Client: The target is an HTH LuxR-type domain-containing protein from Alkalicoccus, with this sequence: MRVLIGVNHALMRYGLIQLIKDVHEVEYIVTAESKEEVLKALRKYPFDYLFIHEAIPGALNFSSIVQEGEPELHIVFIAESSVNEMKQRVSVVQESMDIDSWMRALTRIMKGERIRRSAVQEELEMAGGLSSRETEVFQLKLEGYSVRDSARFLGIKSKTVENHRRNISKKLHLKSNKDWIKKGRELGYL
The starting design, a 63-residue minibinder, is: GPELLRILQIYLASQEAGSKAEGRRLLSQALREARRLRREEGPDEDIDELLAEIEEDAAAAAQ

Co-folded model of the target and the binder:
């Protein structure tokens, strides 16, 4: 397994390297501390995985890095928040996850699974009582999707989306649109 | 869509503003943008709900 790590925080970079080695045999790991160094490494060596932190410095945008990588490259975006600008070929993990959550996420990723939802989102589904469908509806509303558009996206009826929103509001005690956004930020969706 | 999210973010920023003047400015901006979106998209339950919420806060802030 060939890994590129675009993380400029030395302690986080060291810890991530150790966790990756605990999950799988590694052929090589290359580190980069800027978007420009990431791009240069992608041009110089082949990789199976790119771990890249949201806060990594550099003038390049992430779309340039994504375009440069081979189609088979699995990009893991390490977010400080739940905000995710990338849609394809990208797994998302939260920087703030505990070690057990990191190990579970890395294990799934290195088996070829793409993690589209944050670990916080998955923990909420397991512990907090939102169903998988309710979590999807919650995220779509936070992304600005209307009832109609959410229903179209999910392949279900608008009335069903409305029912999910009502259940979410009840479970999370949300009364207004500002409450929805605040809760989304609090839970790491935003 | 992304327009509705942008308006929601402006609205929330108005509620978290460090001064009353900045809060009122952002609230007025959110109101104008929500009204523009409503005109462009026509009737929409989510746009109408957000617009009503912003209008209520704007009316309260004017008192």
């Amino acid at each position: 397994m060939r890994v590129l790590i675009g993380v400029n925080h030395a302690l986080m970079r060291y810890g991530l390297i150790q966790l990756i080695k605990d999950v799988h045999e590694v052929e090589y790991i290359v580190t980069a501390e800027s978007k420009e160094e990431v791009l240069k490494a992608l041009r110089k060596y082949p990789f199976d995985y790119l771990f890249i932190h949201e806060a990594i410095p550099g003038a390049l945008n992430f779309s340039s890095i994504v375009q440069e990588g081979e189609p088979e490259l699995h990009i893991v975006f390490i977010a400080e928040s739940s905000v995710n600008e990338m849609k394809q070929r990208v797994s998302v993990v939260q920087e703030s996850m505990d070690i057990d959550s990191w190990m579970r996420a890395l294990t799934r990723i290195m088996k070829g699974e793409r993690i589209r939802r944050s670990a916080v989102q998955e923990e909420l589904e397991m512990a907090g009582g939102l169903s998988s469908r309710e979590t999807e509806v919650f995220q779509l509303k936070l992304e600005g999707y209307s009832v109609r558009d959410s229903a179209r996206f999910l392949g279900i009826k608008s009335k069903t989306v409305e029912n999910h929103r009502r259940n979410i509001s009840k479970k999370l005690h949300l009364k207004s649109n500002k409450d929805w956004i605040k809760k989304g930020r609090e839970l790491g969706y935003l | 869509g992304p327009e509705l999210l942008r308006i929601l973010q402006i609205y929330l920023a108005s509620q978290e503003a460090g001064s009353k003047a900045e809060g009122r400015r952002l609230l007025s901006q959110a109101l104008r943008e929500a009204r523009r979106l409503r005109r462009e998209e026509g009737p929409d339950e989510d746009i109408d709900e957000l617009l009503a919420e912003i209008e209520e806060d704007a009316a309260a802030a004017a008192q």
How does it sit on the target?

Consultant: The helical binder has no reliably predicted placement. All structures and binding changes here are computed, and none is confirmed by measurement. Each mutant is compared with the incumbent, the best design so far.

Client: If we make E53Y in the binder's third helix, do we lose affinity?

Consultant: Yes, predicted affinity falls. An acid gives way to a bulky aromatic ring, but neither version docks convincingly, so no contact explains the loss.

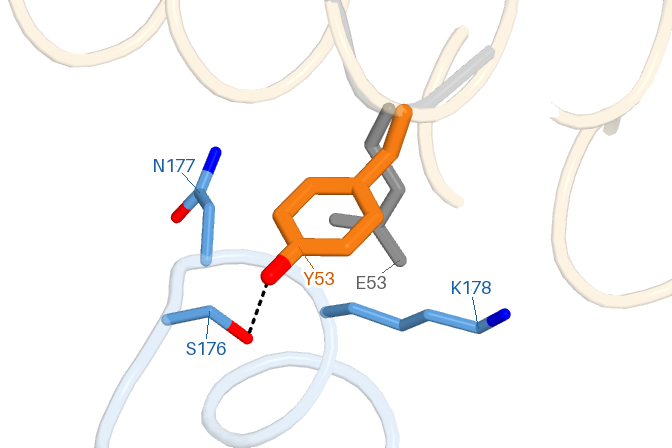
E53Y, with the old binder laid onto the new pose, shows the old side chain in gray, the new in orange, and target Ser176, Asn177 and Lys178 in blue. Each close-up shows one of several predicted models, with close polar atoms joined by dashes; a bond that most other predictions lack is treated as absent in the text.

Client: Would you class L8V, in the first helix, as enhancing, reducing or neutral for affinity?

Consultant: Reducing, by prediction. Valine is shorter and less comfortable in a helix than leucine, which may matter, though the binding position remains uncertain.

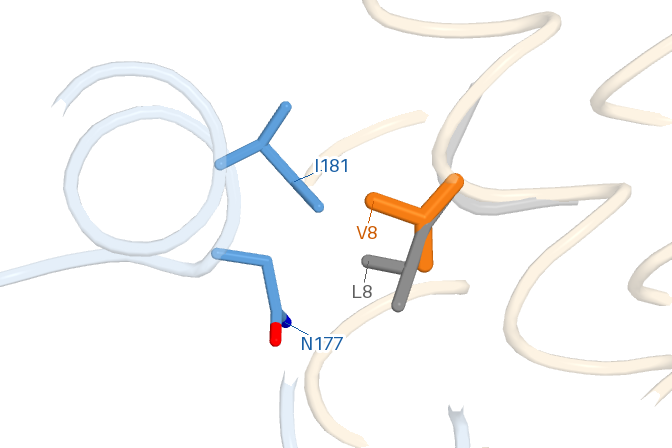
L8V is shown with target Asn177 and Ile181.

Client: True or false: Y11D, in the same helix, weakens binding.

Consultant: True, the modelled binding is weaker. Aspartate removes a broad aromatic surface, adds a charge and is a poor helix former. Without a dependable pose, I cannot say which counts.

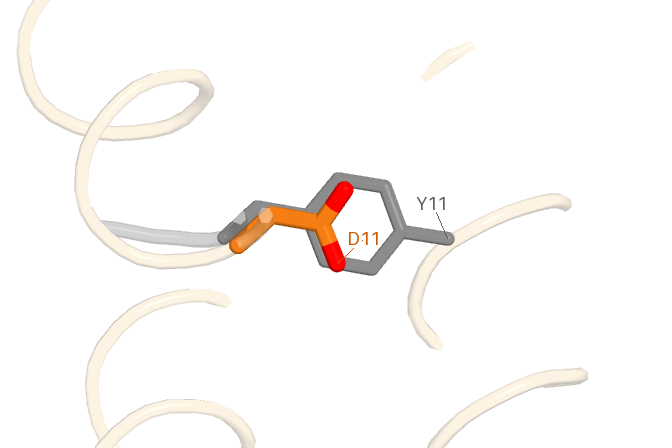
Y11D is shown with the old binder laid onto the new pose and no target residue near enough to draw.

Client: Does E53Q cost us affinity?

Consultant: Yes, it is expected to. Glutamine keeps nearly the shape of glutamate without its charge, hinting that the charge is useful. The docking is still unresolved.

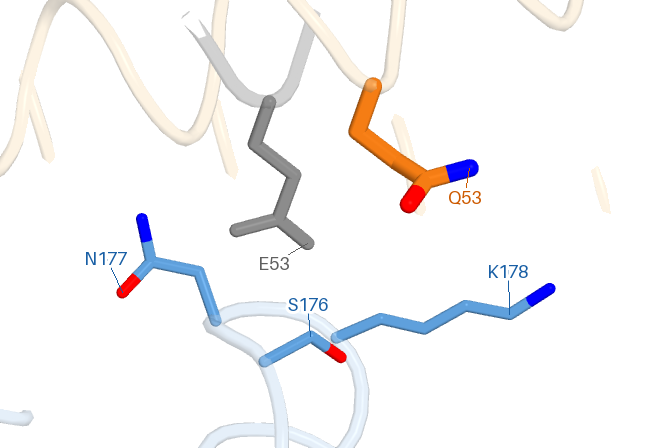
E53Q is shown with target Ser176, Asn177 and Lys178.

Client: How would you classify E53P?

Consultant: Affinity-reducing in the predictions, again with no trustworthy pose. Proline removes the acid and, lacking a backbone NH, may also disrupt the third helix.

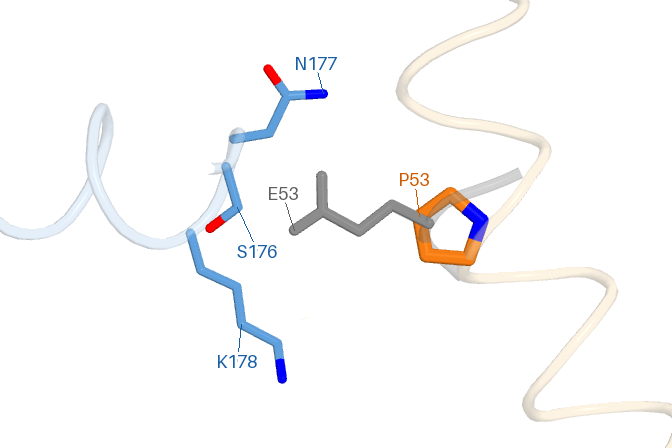
E53P appears alongside target Ser176, Asn177 and Lys178.

Client: True or false: E53S makes a weaker binder.

Consultant: True, as computed, and the placement stays unclear. Serine is polar but short and neutral. Every replacement for Glu53 loses its negative charge, a plausible common cause, so glutamate stays.

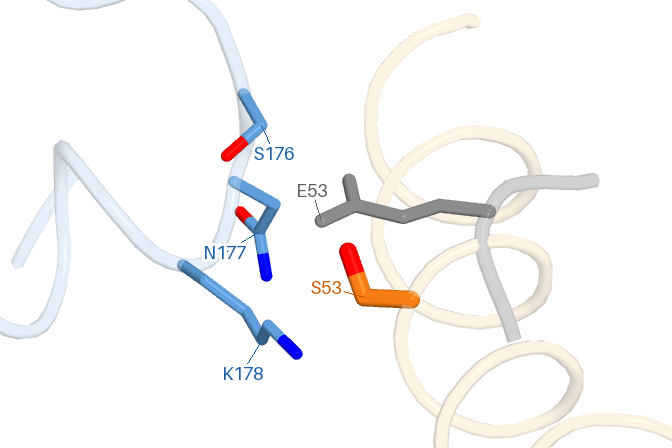
E53S is drawn with target Ser176, Asn177 and Lys178.

Client: If we make L12Y in the first helix, does affinity drop?

Consultant: Yes, the prediction is a drop. Tyrosine might be too bulky here, but neither design offers reliable contacts to check that against.

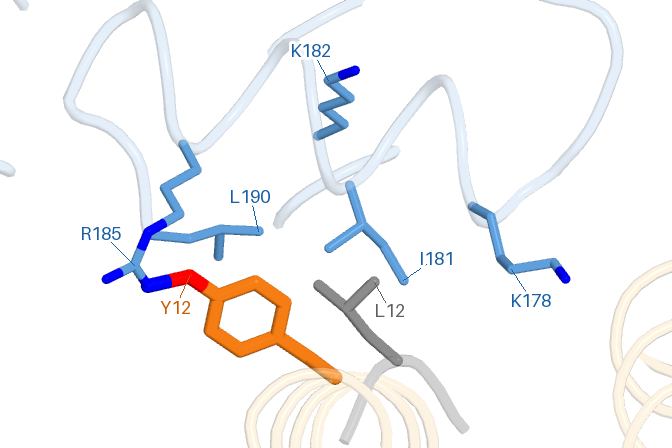
L12Y is shown with target Lys178, Ile181, Lys182, Arg185 and Leu190.

Client: Which class does L50W, in the third helix, fall into?

Consultant: It is predicted to reduce affinity. Tryptophan's double ring offers more surface but needs more room, and the binder still finds no definite position. The starting design remains the incumbent.

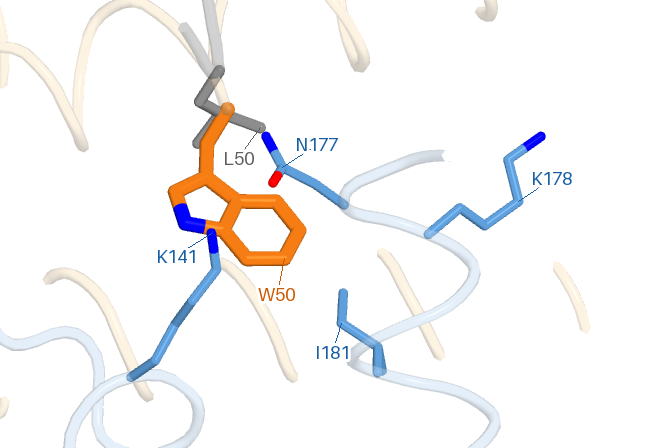
L50W is shown with target Lys141, Asn177, Lys178 and Ile181.

Client: True or false: E3F, in the binder's N-terminal loop, weakens binding.

Consultant: False, predicted binding strengthens, and a credible pose emerges. Phe3 rests against target Ser146, and its backbone hydrogen-bonds to the backbone of target Gly144. That bond needs no particular side chain, so I infer that replacing a charged group with a nonpolar ring helps the segment settle against the target's loop. This mutant becomes the incumbent.

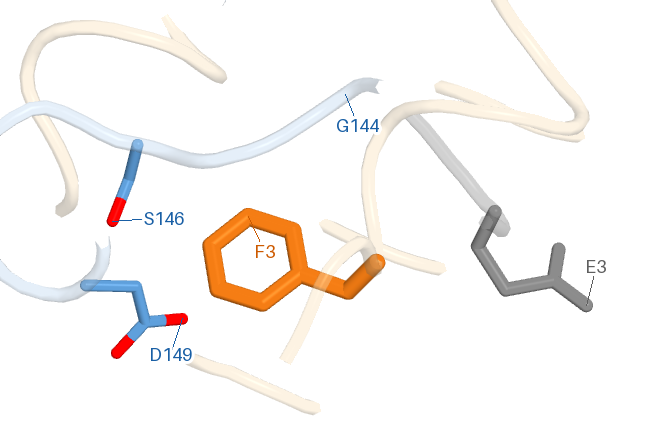
E3F is shown with target Gly144, Ser146 and Asp149.

Client: If we add L8M to that, do we lose affinity?

Consultant: Yes, modelled affinity falls. In the incumbent, Leu8 lies against target Ile181, a hydrophobic pairing, while with Met8 the pose becomes uncertain. Both the shorter valine and the flexible, unbranched methionine fare worse, suggesting that leucine's shape matters as well as its greasiness.

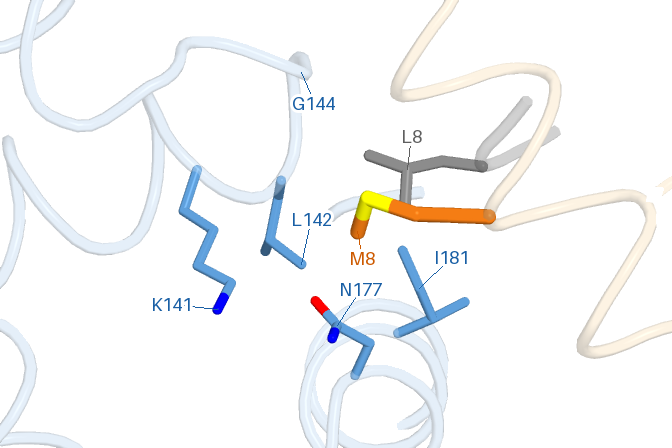
L8M is shown with target Lys141, Leu142, Gly144, Asn177 and Ile181.

Client: Is P2L, in the N-terminal loop, enhancing, reducing or neutral?

Consultant: Reducing, according to the prediction. Binder Pro2 sits against target Tyr145, and proline rings often pair well with aromatic ones. With leucine, no dependable docking remains.

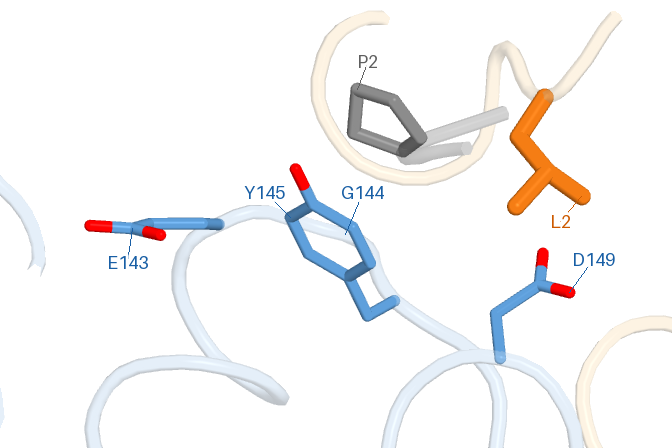
P2L, laid onto the earlier design's pose, is shown with target Glu143, Gly144, Tyr145 and Asp149.

Client: True or false: P2I gives a weaker binder.

Consultant: True, it is computed to be weaker. The pose that puts Pro2 on target Tyr145 again loses its certainty. Two hydrophobic substitutes fall short, so proline's compact ring or its restraint on the backbone is probably what helps.

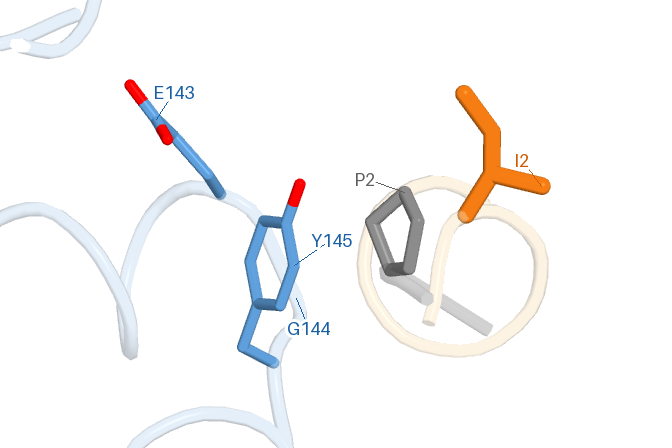
P2I, laid onto the earlier design's pose, is shown with target Glu143, Gly144 and Tyr145.

Client: If we make L50Y, is affinity lost?

Consultant: No, we gain a great deal of predicted affinity. Tyr50 leans on target Asn177, just as Leu50 does. The new contacts arise elsewhere: binder Leu4 meets target Ser146, and binder Leu8 reaches target Leu142 and Leu190. Perhaps the single ring, with its polar tip, suits this polar neighbour and seats the first helix better. Tryptophan's loss comes in a design lacking Phe3, so the two aromatics are not directly comparable. The incumbent now carries E3F and L50Y.

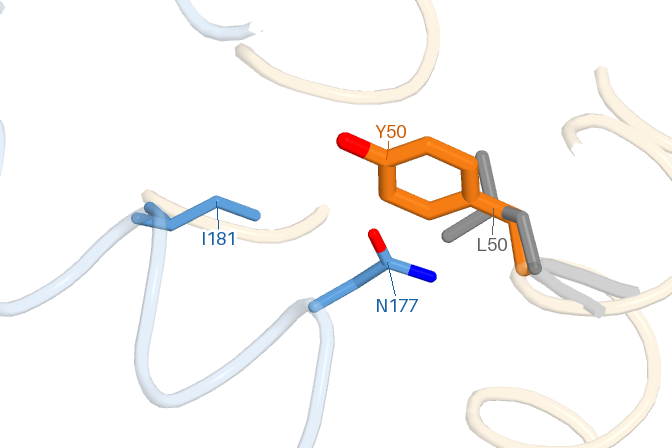
L50Y is shown with target Asn177 and Ile181.

Client: How do you classify L12A?

Consultant: Affinity-enhancing, as modelled. Leu12 touches target Ile181, Arg185 and Leu190. Of that packing, Ala12 keeps only Ile181, but its backbone gains a hydrogen bond to Arg185. A small, helix-friendly side chain may give the arginine access to the backbone, which also fits the loss with bulky tyrosine in the starting design. L12A joins the incumbent.

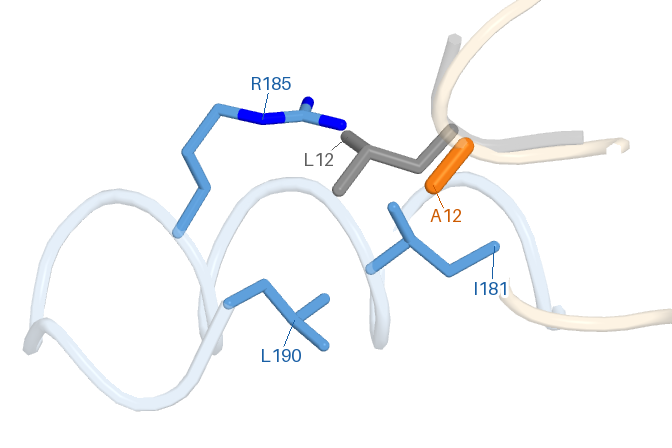
L12A is shown with target Ile181, Arg185 and Leu190.

Client: True or false: D57Y, in the third helix, weakens binding.

Consultant: True, predicted binding is far weaker. Binder Asp57 forms a salt bridge with target Lys178. Neutral tyrosine cannot replace that charge pairing, and the whole placement becomes unreliable, so the bridge is likely an important anchor. Asp57 stays.

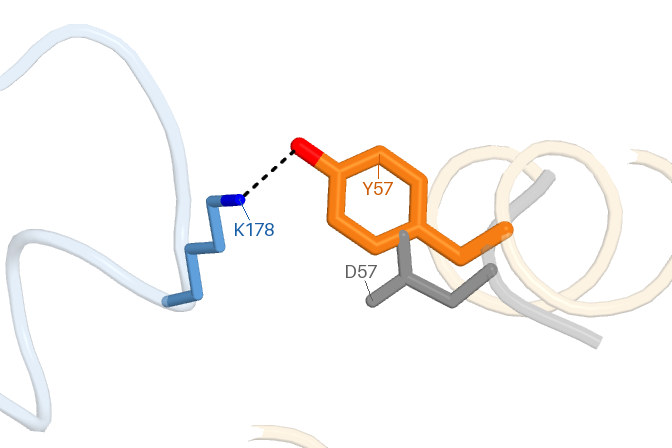
D57Y is shown with target Lys178.

Client: Which design is best overall?

Consultant: The one combining E3F, L50Y and L12A. It has a confidently modelled interface and is predicted to bind far better than the start. Its sequence is: GPFLLRILQIYAASQEAGSKAEGRRLLSQALREARRLRREEGPDEDIDEYLAEIEEDAAAAAQ

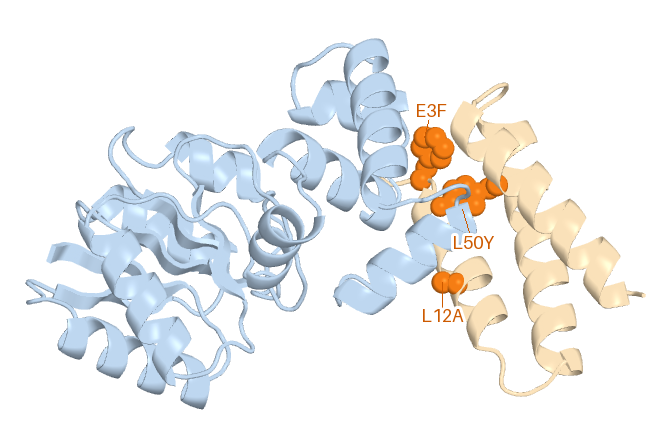
The whole final complex shows the target in pale blue, the binder in pale orange, and the side chains that differ from the start as orange spheres.

Client: So what does this target want from a binder?

Consultant: The predictions favor a nonpolar face, bordered by acids that meet the target's basic and polar residues.

At the binder's N-terminus, they favor rigid Pro2 against target Gly144 and Tyr145, and aromatic Phe3 against Ser146. In the final model, binder Leu4 supplies the backbone hydrogen bond to Gly144.

Along the first helix, they favor Leu8 on the target's hydrophobic Leu142, Ile181 and Leu190, aromatic Tyr11 against Lys178 and Ile181, and small Ala12 beside Ile181 and Arg185.

On the third helix, they favor Tyr50 against target Asn177, with acids at 53 and 57. Binder Glu53 hydrogen-bonds to target Asn177 and to the backbone of Asn177 and Lys178, which may explain why each replacement fares worse. Binder Asp57 pairs with the charge of Lys178.

Binder Glu16 and Asp46 also form salt bridges, with target Arg185 and Arg165 respectively, while binder Glu45 lies near the like-charged target Glu162. No mutant tests those positions.

The predictions argue against removing the acids at 53 or 57, replacing Pro2 with a branched hydrophobic residue, reshaping Leu8, putting aspartate at 11 or adding bulk at 12. Tryptophan at 50 is also disfavored, at least in the starting design.